A nanobody against a DUF1878 family protein from Bacillaceae

The starting design was a 121-residue nanobody that sat against the helices of its target, a Bacillaceae DUF1878 family protein, mainly through CDR2. All structures and binding effects described here were computed, and none was measured.

Target sequence: MEKRMAKLEYHRSLLLQMVDESKNPFYSLVIAADLAKEEVEEVLSLCEELNKEYEKQKAEGLTIFTPLLLHFAGMLHPRLPLEKTIDALLKQRLFVPLMQEFKKLIETIPSS

Starting nanobody: QVQLVESGGGVVQPGRSLRLSCAASGFTVSDYAMGWYRQAPGKQRELVARIGNIIPRTNYADSVKGRFTISRDNSKNTMYLQMNSLKPEDTAVYYCAAIELSRSGYLETHWGQGTQVTVSS

A model of the two together, with the target as the first chain:
């Protein structure tokens, strides 16, 4: 049992050396944060729910989306850094309009 | 001024239930993602449960799944934690928390003062 896990971890490390991380930056964050499959599904489900709410709010004429960013930040997996996750999702072309809005909001937060 | 006040803690026997309340003032609970954290003596503060501000999405620590339920009553501006089937391992100070966008441009967490929960036979 432990020998099998050690072999799998060794083969995993070799595969990571072979991967171009720039092509799949969100999956690279998942691997680096050691997220399980169910945890990744939870993150994507969070994004999907917020994406639906974003489209609904746009259709209703809303123009202020800070509450969506707060929801995302508060419910995102604790091992995923907020700004890096937004950038990685954008570069991997996942939830692009929503993540563009989040990036805009973060960049427009006043610095003291 | 944002304030969070926890209540409902106490001493109970294993297997019993408690309901914690987090009354909020100075903000509307539906505008913030909120959660319950706990800290046992000599241990780090750990997440127990979270609830989102836009939709009632919830998230629980593995150790409390199926036993604890987080909820929010916007009409009372209050968040709750229903704790069923309590175990001695649940003994801790429980804190409510809210995430806010600060004027200095960063997300920050606001904490209550905490309420003690003690589960012992």
């Amino acid at each position: 049992m432990e020998k099998r896990m050690a072999k799998l971890e060794y083969h995993r490390s070799l595969l990571l050396q072979m991967v171009d991380e720039s092509k799949n930056p969100f999956y690279s964050l998942v691997i680096a944060a050691d997220l399980a499959k169910e945890e990744v599904e939870e993150v994507l489900s969070l994004c999907e729910e917020l994406n639906k709410e974003y489209e609904k709010q746009k259709a209703e004429g809303l123009t202020i989306f800070t509450p969506l960013l707060l929801h995302f930040a508060g419910m995102l997996h604790p091992r995923l850094p907020l700004e890096k996750t937004i950038d990685a999702l954008l570069k991997q072309r996942l939830f692009v309009p929503l993540m563009q809005e989040f990036k805009k909001l973060i960049e427009t937060i006043p610095s003291s | 001024q944002v304030q969070l006040v926890e209540s409902g803690g106490g001493v109970v026997q294993p297997g019993r239930s408690l309901r914690l309340s987090c009354a909020a003032s100075g903000f509307t609970v539906s505008d913030y993602a909120m959660g319950w954290y706990r800290q046992a003596p000599g241990k780090q503060r750990e997440l127990v449960a979270r609830i989102g501000n836009i939709i009632p999405r919830t998230n629980y620590a593995d150790s409390v799944k199926g036993r604890f339920t987080i909820s929010r009553d916007n009409s009372k501006n209050t968040m709750y934690l229903q704790m069923n089937s309590l175990k001695p391992e649940d003994t801790a100070v429980y804190y409510c928390a809210a995430i806010e966008l600060s004027r200095s441009g960063y997300l920050e967490t606001h904490w209550g003062q905490g309420t003690q929960v003690t589960v012992s036979s």

Residues are numbered sequentially along each chain, without an antibody scheme. In CDR2, Arg50 hydrogen-bonded to the target backbone at Gly74, Met75 and Leu76, and Asn53 did so at Pro67 and His71. Ile54 lay against the target's Glu53, Pro67, Leu68 and His71, Ile55 met its Glu49, and Arg57 formed salt bridges with its Glu42 and Glu49. Ala33 in CDR1 rested on target Gly74, while Leu101 and Leu107 in CDR3 touched target Ile109 and Ala73, respectively.

1. For predicted binding, mutating asparagine 53 to histidine and isoleucine 54 to valine was harmful. In the parent, meaning the best design so far, these CDR2 neighbours held the target around Pro67 and His71. The candidate could not be placed reliably, so its contacts offered no explanation, and the starting design was kept.

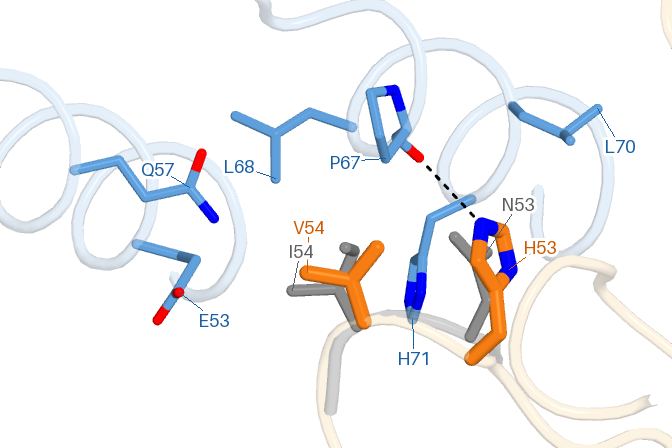
Asparagine 53 to histidine and isoleucine 54 to valine, with old side chains gray, new ones orange, and target residues including Pro67 and His71 blue. Here and below, any dashes link polar atoms that lie close in one sampled model; only those that persist from model to model count as bonds in the text.

2. According to the prediction, the candidate with glycine 52 to arginine, isoleucine 55 to threonine and arginine 57 to phenylalanine bound far worse than the parent. No dependable pose emerged. Phenylalanine could not have kept the salt bridges to target Glu42 and Glu49, and arginine may have been too large where Gly52 grazed target His71 and Met75.

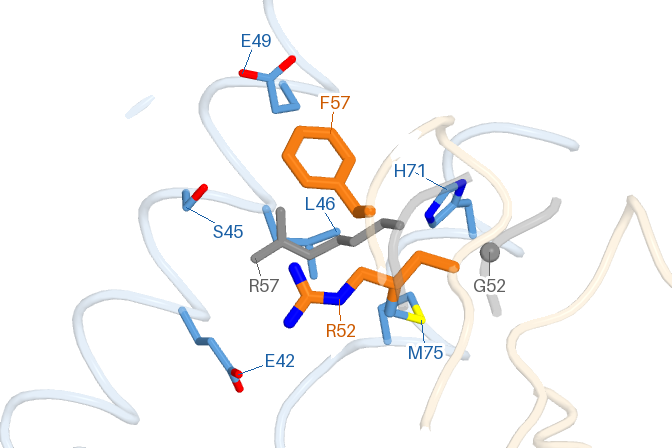
Arginine 57 to phenylalanine and glycine 52 to arginine, with target Glu42, Glu49, His71 and Met75.

3. The binder carrying aspartate 31 to tryptophan, arginine 50 to methionine and glycine 52 to tyrosine fell far short of the parent in modelled binding. Its placement was uncertain. Asp31 had only brushed target Leu70, so likelier causes were crowding at position 52 or the loss of Arg50's hydrogen bonds, which a methionine side chain cannot donate.

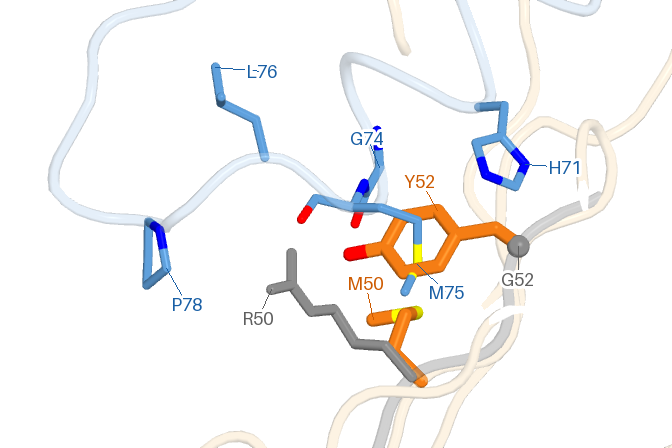
Arginine 50 to methionine and glycine 52 to tyrosine, laid onto the parent's pose near target His71, Gly74, Met75 and Leu76.

4. Predicted binding with threonine 58 to isoleucine held about level. This CDR2 threonine had only skimmed target Met75, and isoleucine found no lasting contact, so the added hydrophobic surface apparently went unused. The mutation was not kept.

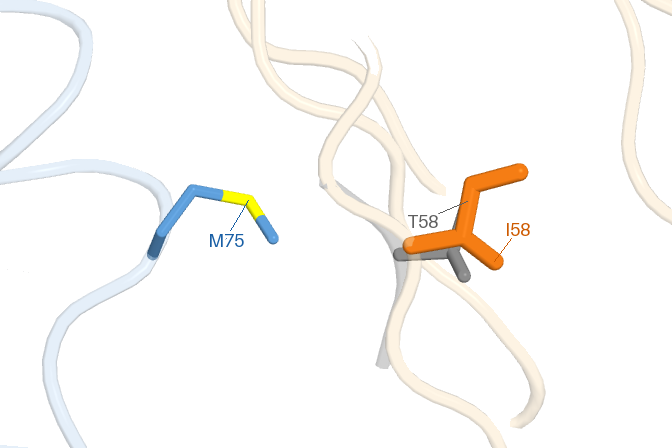
Threonine 58 to isoleucine, near target Met75.

5. Mutating isoleucine 51 to phenylalanine, asparagine 53 to leucine and arginine 57 to histidine lowered the computed affinity sharply. There was no trustworthy pose to inspect. Leucine lacks the amide that had bonded to the target backbone, and histidine is a short, mostly neutral substitute for an arginine between two glutamates, but the blame could not be divided.

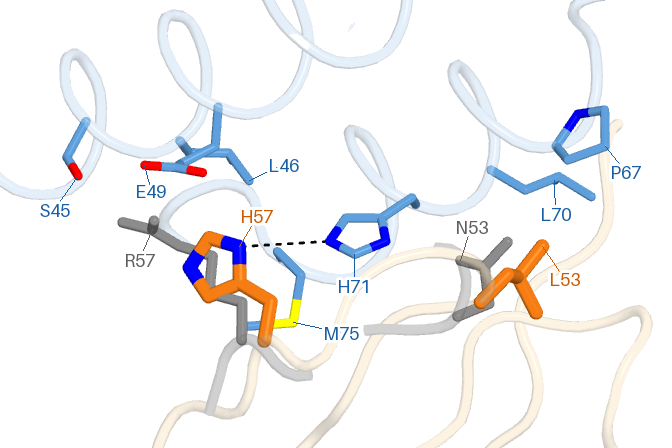
Arginine 57 to histidine and asparagine 53 to leucine, with target Glu49, Pro67, His71 and Met75.

6. For modelled binding, isoleucine 54 to valine with glycine 105 to alanine was beneficial, and this candidate became the parent. Valine kept all of isoleucine's partners, while Ala105 in CDR3 brushed target Ile106 as well as Ile109. Binder Ile55 gained contact with target Glu53, and binder Ala33 eased off target Gly74. These small shifts did not reveal which mutation helped.

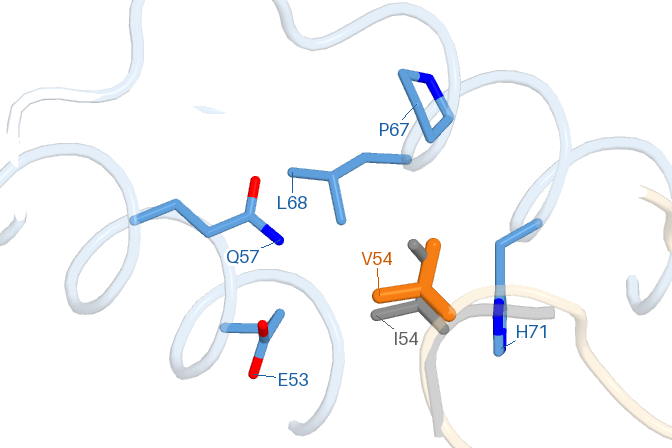
Isoleucine 54 to valine, among target Glu53, Pro67, Leu68 and His71.

7. The candidate with asparagine 53 to isoleucine and leucine 101 to tryptophan was predicted to bind far worse than the parent. Leu101 had by now settled on target Leu69 and Leu70, and tryptophan spread across Leu70, Leu82, Ile106 and Ile109. Ile53 stayed in contact but lost asparagine's hydrogen bonds to the target backbone at Pro67 and His71. The broader hydrophobic contact may not have repaid that loss, though neither mutation was tested alone.

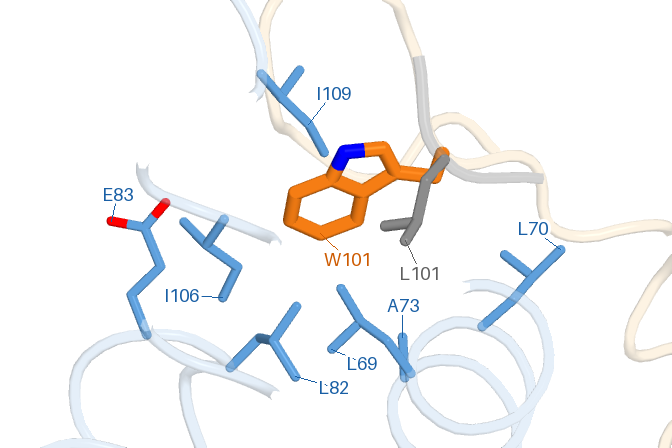
Leucine 101 to tryptophan, with target Leu69, Leu70, Leu82, Ile106 and Ile109.

8. The binder carrying alanine 33 to valine far outperformed the parent in predicted binding, and replaced it. Alanine had scarcely reached target Leu70 and Gly74, whereas valine packed against both. Glycine leaves a shallow hollow on a helix surface, which valine's two methyl groups probably filled. Binder Asn59 also gained a hydrogen bond to target Glu42 and contact with Met75.

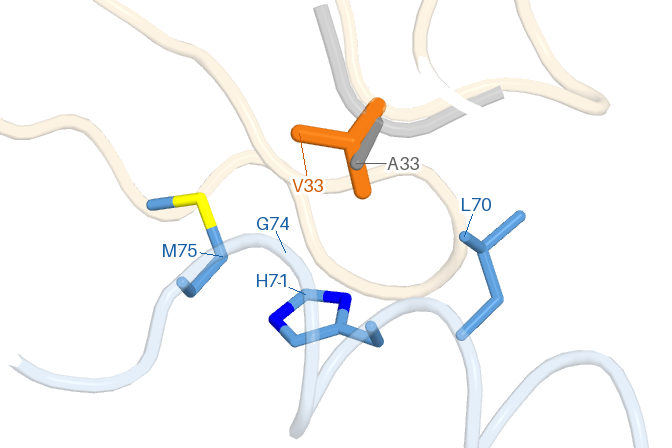
Alanine 33 to valine, facing target Leu70 and Gly74.

9. Computed binding with tyrosine 106 to glycine stayed about the same. Neither residue made persistent contact with the target from this CDR3 position, which presumably explained why a whole aromatic ring was dispensable. The parent kept its tyrosine.

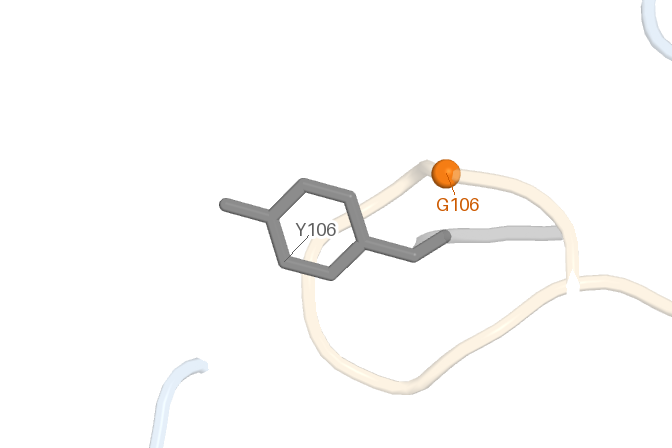
Tyrosine 106 to glycine, with no target residue near enough to draw.

10. Together, valine 33 to asparagine, valine 54 to isoleucine and arginine 57 to isoleucine greatly reduced the expected affinity. The candidate had no convincing pose. Isoleucine had fitted at position 54 in the starting design, so suspicion fell more on the polar replacement facing target Leu70 and on the charge removed from beside target Glu42 and Glu49.

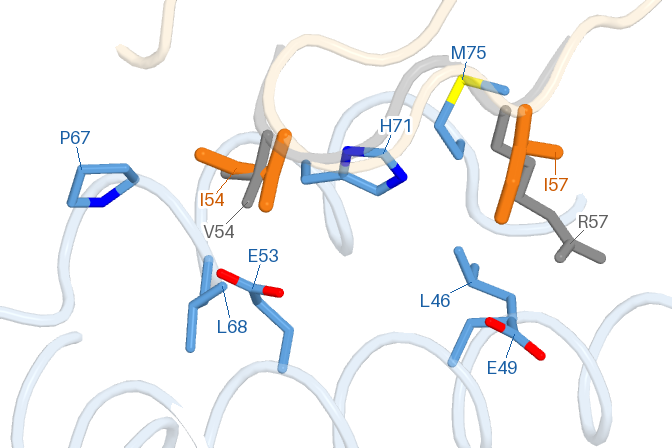
Valine 54 to isoleucine and arginine 57 to isoleucine, with target Leu46, Glu49, Pro67 and His71.

11. For predicted binding, valine 54 to tryptophan was of little consequence. The ring lay against target Glu53 and Gln57, giving up valine's contacts with Pro67, Leu68 and His71, and binder Asn59 lost its hold too. The new packing may have offset those losses, suggesting some latitude at this position. Valine was retained.

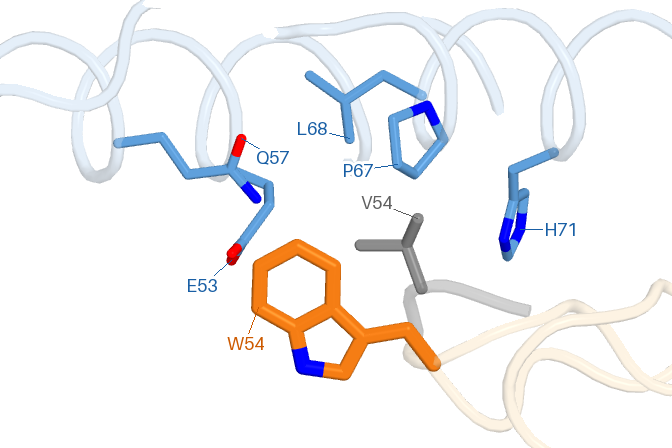
Valine 54 to tryptophan, with target Glu53, Gln57, Pro67 and His71.

12. In the prediction, the arginine 103 to asparagine candidate bound much like the parent. This CDR3 arginine had hovered by target Ile109, Pro110 and Ser111, and asparagine settled against Ser111. A contact so near the target's C terminus seemed to be worth little, and the mutation was dropped.

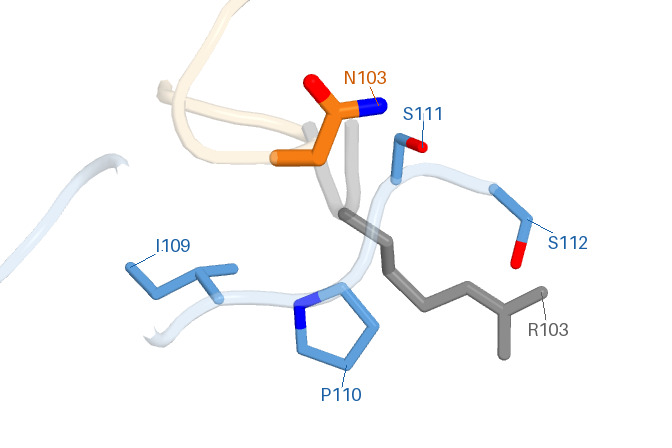
Arginine 103 to asparagine, beside target Ile109, Pro110, Ser111 and Ser112.

13. The binder carrying serine 102 to alanine roughly matched the parent in modelled binding. Both residues only grazed target Ile109. A hydrogen bond appeared between the backbones of binder Ser104 and target Pro110, but it brought no evident advantage, and the parent stood.

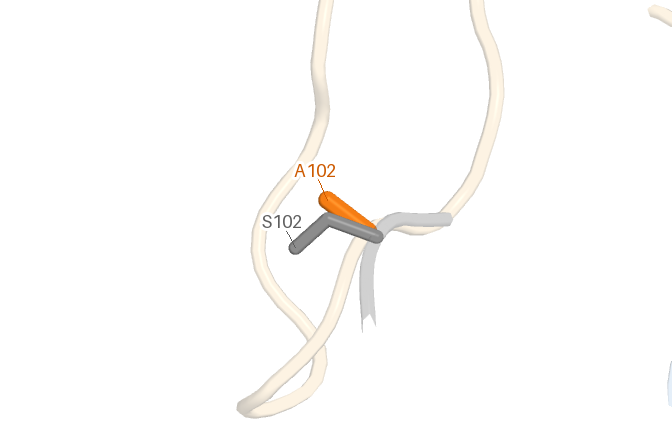
Serine 102 to alanine, with no target residue within drawing distance.

14. Predicted binding with valine 33 to asparagine and arginine 57 to isoleucine worsened greatly. Asn33 still touched target Gly74 but left Leu70. Ile57 merely rested on target Glu49, forfeiting the salt bridges, the hydrogen bonds to Glu42 and Ser45, and the packing against Leu46 and Met75. Binder Arg50 also lost its bond to target Leu76. Either mutation could have been costly, since each removed chemistry suited to its site.

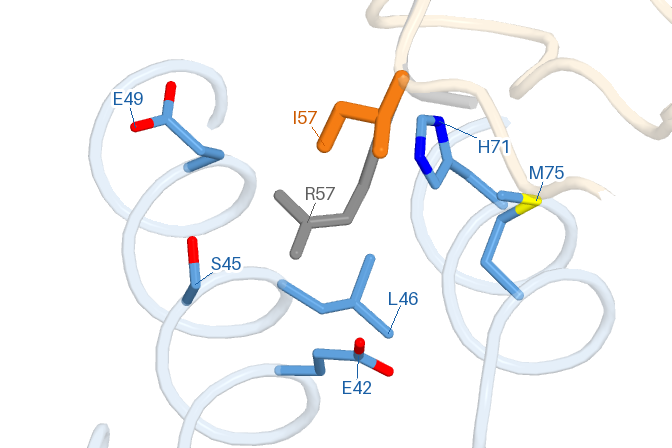
Arginine 57 to isoleucine, with target Glu42, Ser45, Leu46, Glu49 and Met75.

15. Mutating tyrosine 32 to arginine and serine 104 to methionine left the computed affinity about unchanged. Position 32 in CDR1 remained at the fringe of target Leu70, while Met104 turned a glancing contact with target Ser111 into a closer one. Both positions appeared peripheral, and neither mutation was carried forward.

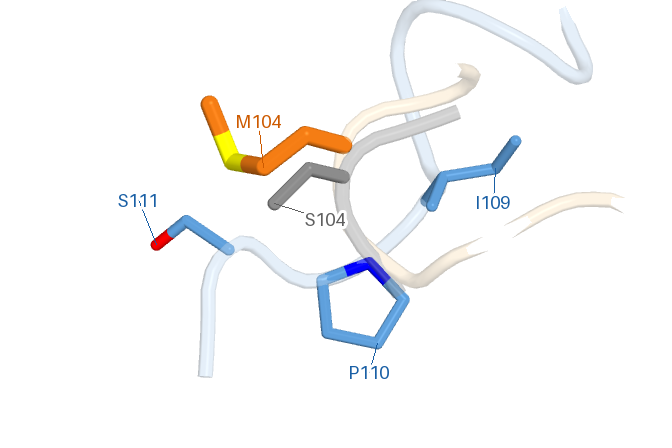
Serine 104 to methionine, near target Ile109, Pro110 and Ser111.

16. For modelled binding, valine 54 to isoleucine with leucine 101 to lysine was very harmful. Ile54 kept valine's contacts, and Lys101 kept target Leu69 and Leu70 while adding Ile109, but binder Val33 and Asn53 both lost their packing on Leu70. A charge on this hydrophobic patch was a plausible cause, since lysine is costly to strip of water, although isoleucine may have contributed.

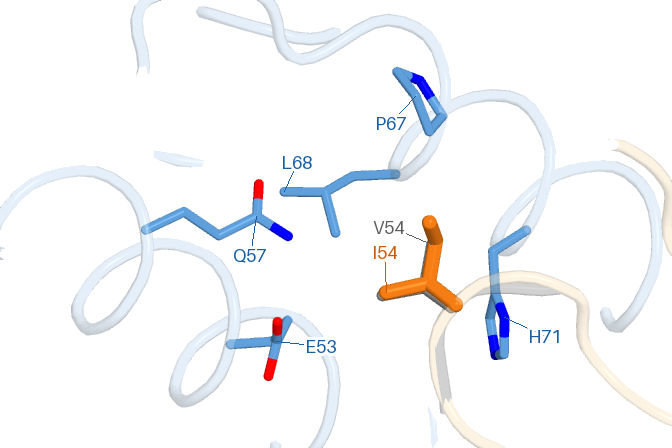
Valine 54 to isoleucine, among target Glu53, Pro67, Leu68 and His71.

17. According to the prediction, the valine 33 to tyrosine candidate bound far worse than the parent. Tyrosine retained target Leu70 and Gly74, reached Met75 and hydrogen-bonded to the Gly74 backbone. However, binder Arg50 lost its bond to target Leu76, and the backbone of binder Asn53 lost its bond to target His71. The ring was probably too large for the site, gaining contacts at the expense of CDR2.

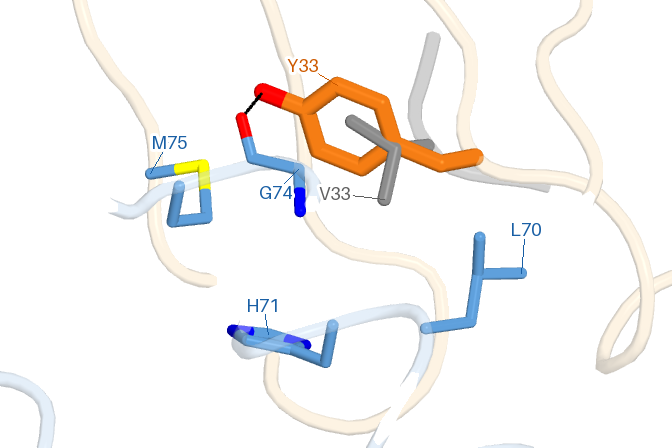
Valine 33 to tyrosine, with target Leu70, His71, Gly74 and Met75.

18. The binder carrying valine 29 to isoleucine, isoleucine 55 to tyrosine and serine 102 to glycine surpassed the parent in predicted binding, and all three mutations were kept. Ile55 had packed against target Glu49 and Glu53, whereas Tyr55 hydrogen-bonded to Glu49 and lay against it, Leu50 and His71. Position 29 still made no stable contact, and position 102 still skimmed target Ile109. Binder Arg103 and Ser104 engaged target Ser112 and Pro110, respectively, while binder Asn59 lost its bond to target Glu42. Tyrosine was the most direct explanation, but it was not tested alone.

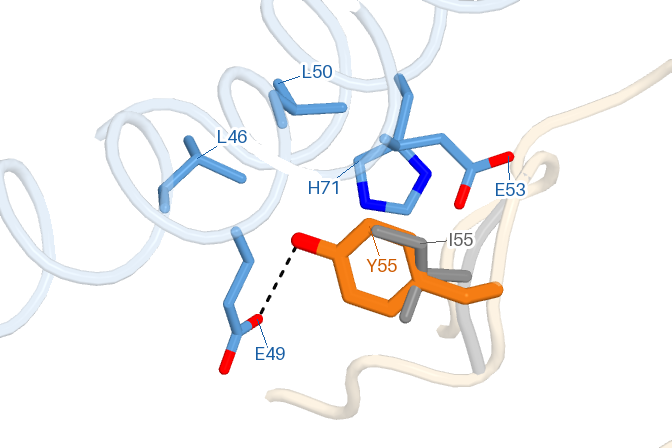
Isoleucine 55 to tyrosine, with target Glu49, Leu50, Glu53 and His71.

19. Computed binding with tyrosine 55 to serine, glycine 102 to phenylalanine and leucine 107 to phenylalanine deteriorated sharply. Ser55 kept the hydrogen bond to target Glu49 but none of the ring's packing. Phe102 hardly met the target, and Phe107 held target Ala73 but lost Gly74. Binder Arg50 also released the target backbone at Met75 and Leu76. Lost packing and a disturbed Arg50 may both have mattered, and the parent was retained.

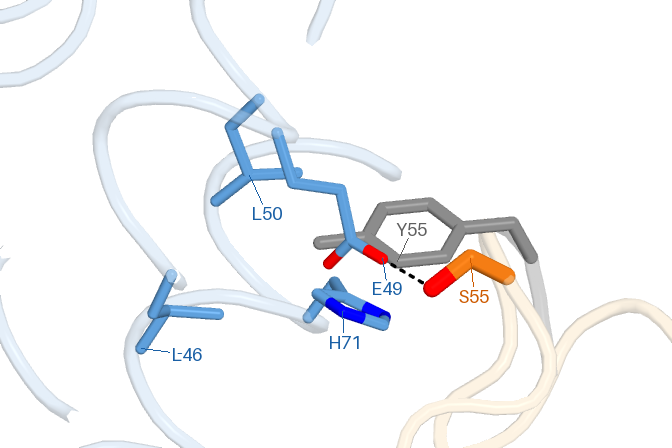
Tyrosine 55 to serine, with target Leu46, Glu49, Leu50 and His71.

The best design overall was candidate 18, which had a confidently modelled interface and was predicted to bind far better than the start. It carried valine 29 to isoleucine, alanine 33 to valine, isoleucine 54 to valine, isoleucine 55 to tyrosine, serine 102 to glycine and glycine 105 to alanine.

Final nanobody: QVQLVESGGGVVQPGRSLRLSCAASGFTISDYVMGWYRQAPGKQRELVARIGNVYPRTNYADSVKGRFTISRDNSKNTMYLQMNSLKPEDTAVYYCAAIELGRSAYLETHWGQGTQVTVSS

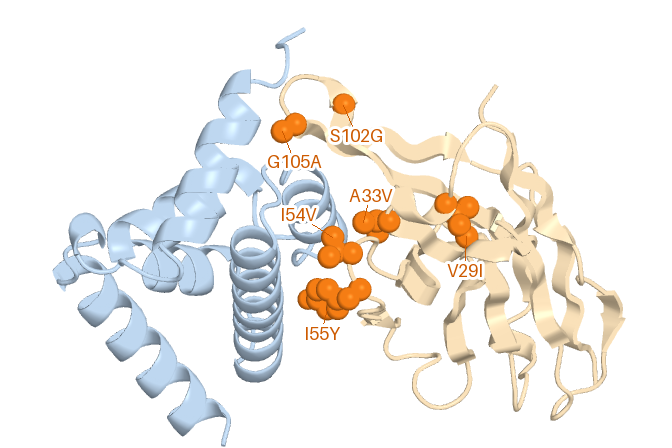
The final complex, with the target pale blue, the binder pale orange and side chains that differ from the start as orange spheres.

Against this target, the predictions favored keeping three polar CDR2 residues: Arg50 for the target backbone from Gly74 to Leu76, Asn53 for the backbone at Pro67 and His71, and Arg57 for Glu42 and Glu49. Every candidate that replaced one fared worse, though always alongside other mutations.

Around that core, they favored hydrophobic side chains of the right size. The clearest case was valine at binder position 33, over target Leu70 and Gly74, where alanine seemed too small and tyrosine too large. Combined mutations gave more tentative support to tyrosine at 55, pairing a hydrogen bond with ring packing, and to leucines at 101 and 107. Position 54 accepted valine or tryptophan, while the mutations tried at 32, 58, 103, 104 and 106 mattered little. With the same caution about combined mutations, the predictions argued against bulk at 52, asparagine at 33 and a positive charge at 101, and more broadly against any new contact that cost the CDR2 core its hydrogen bonds.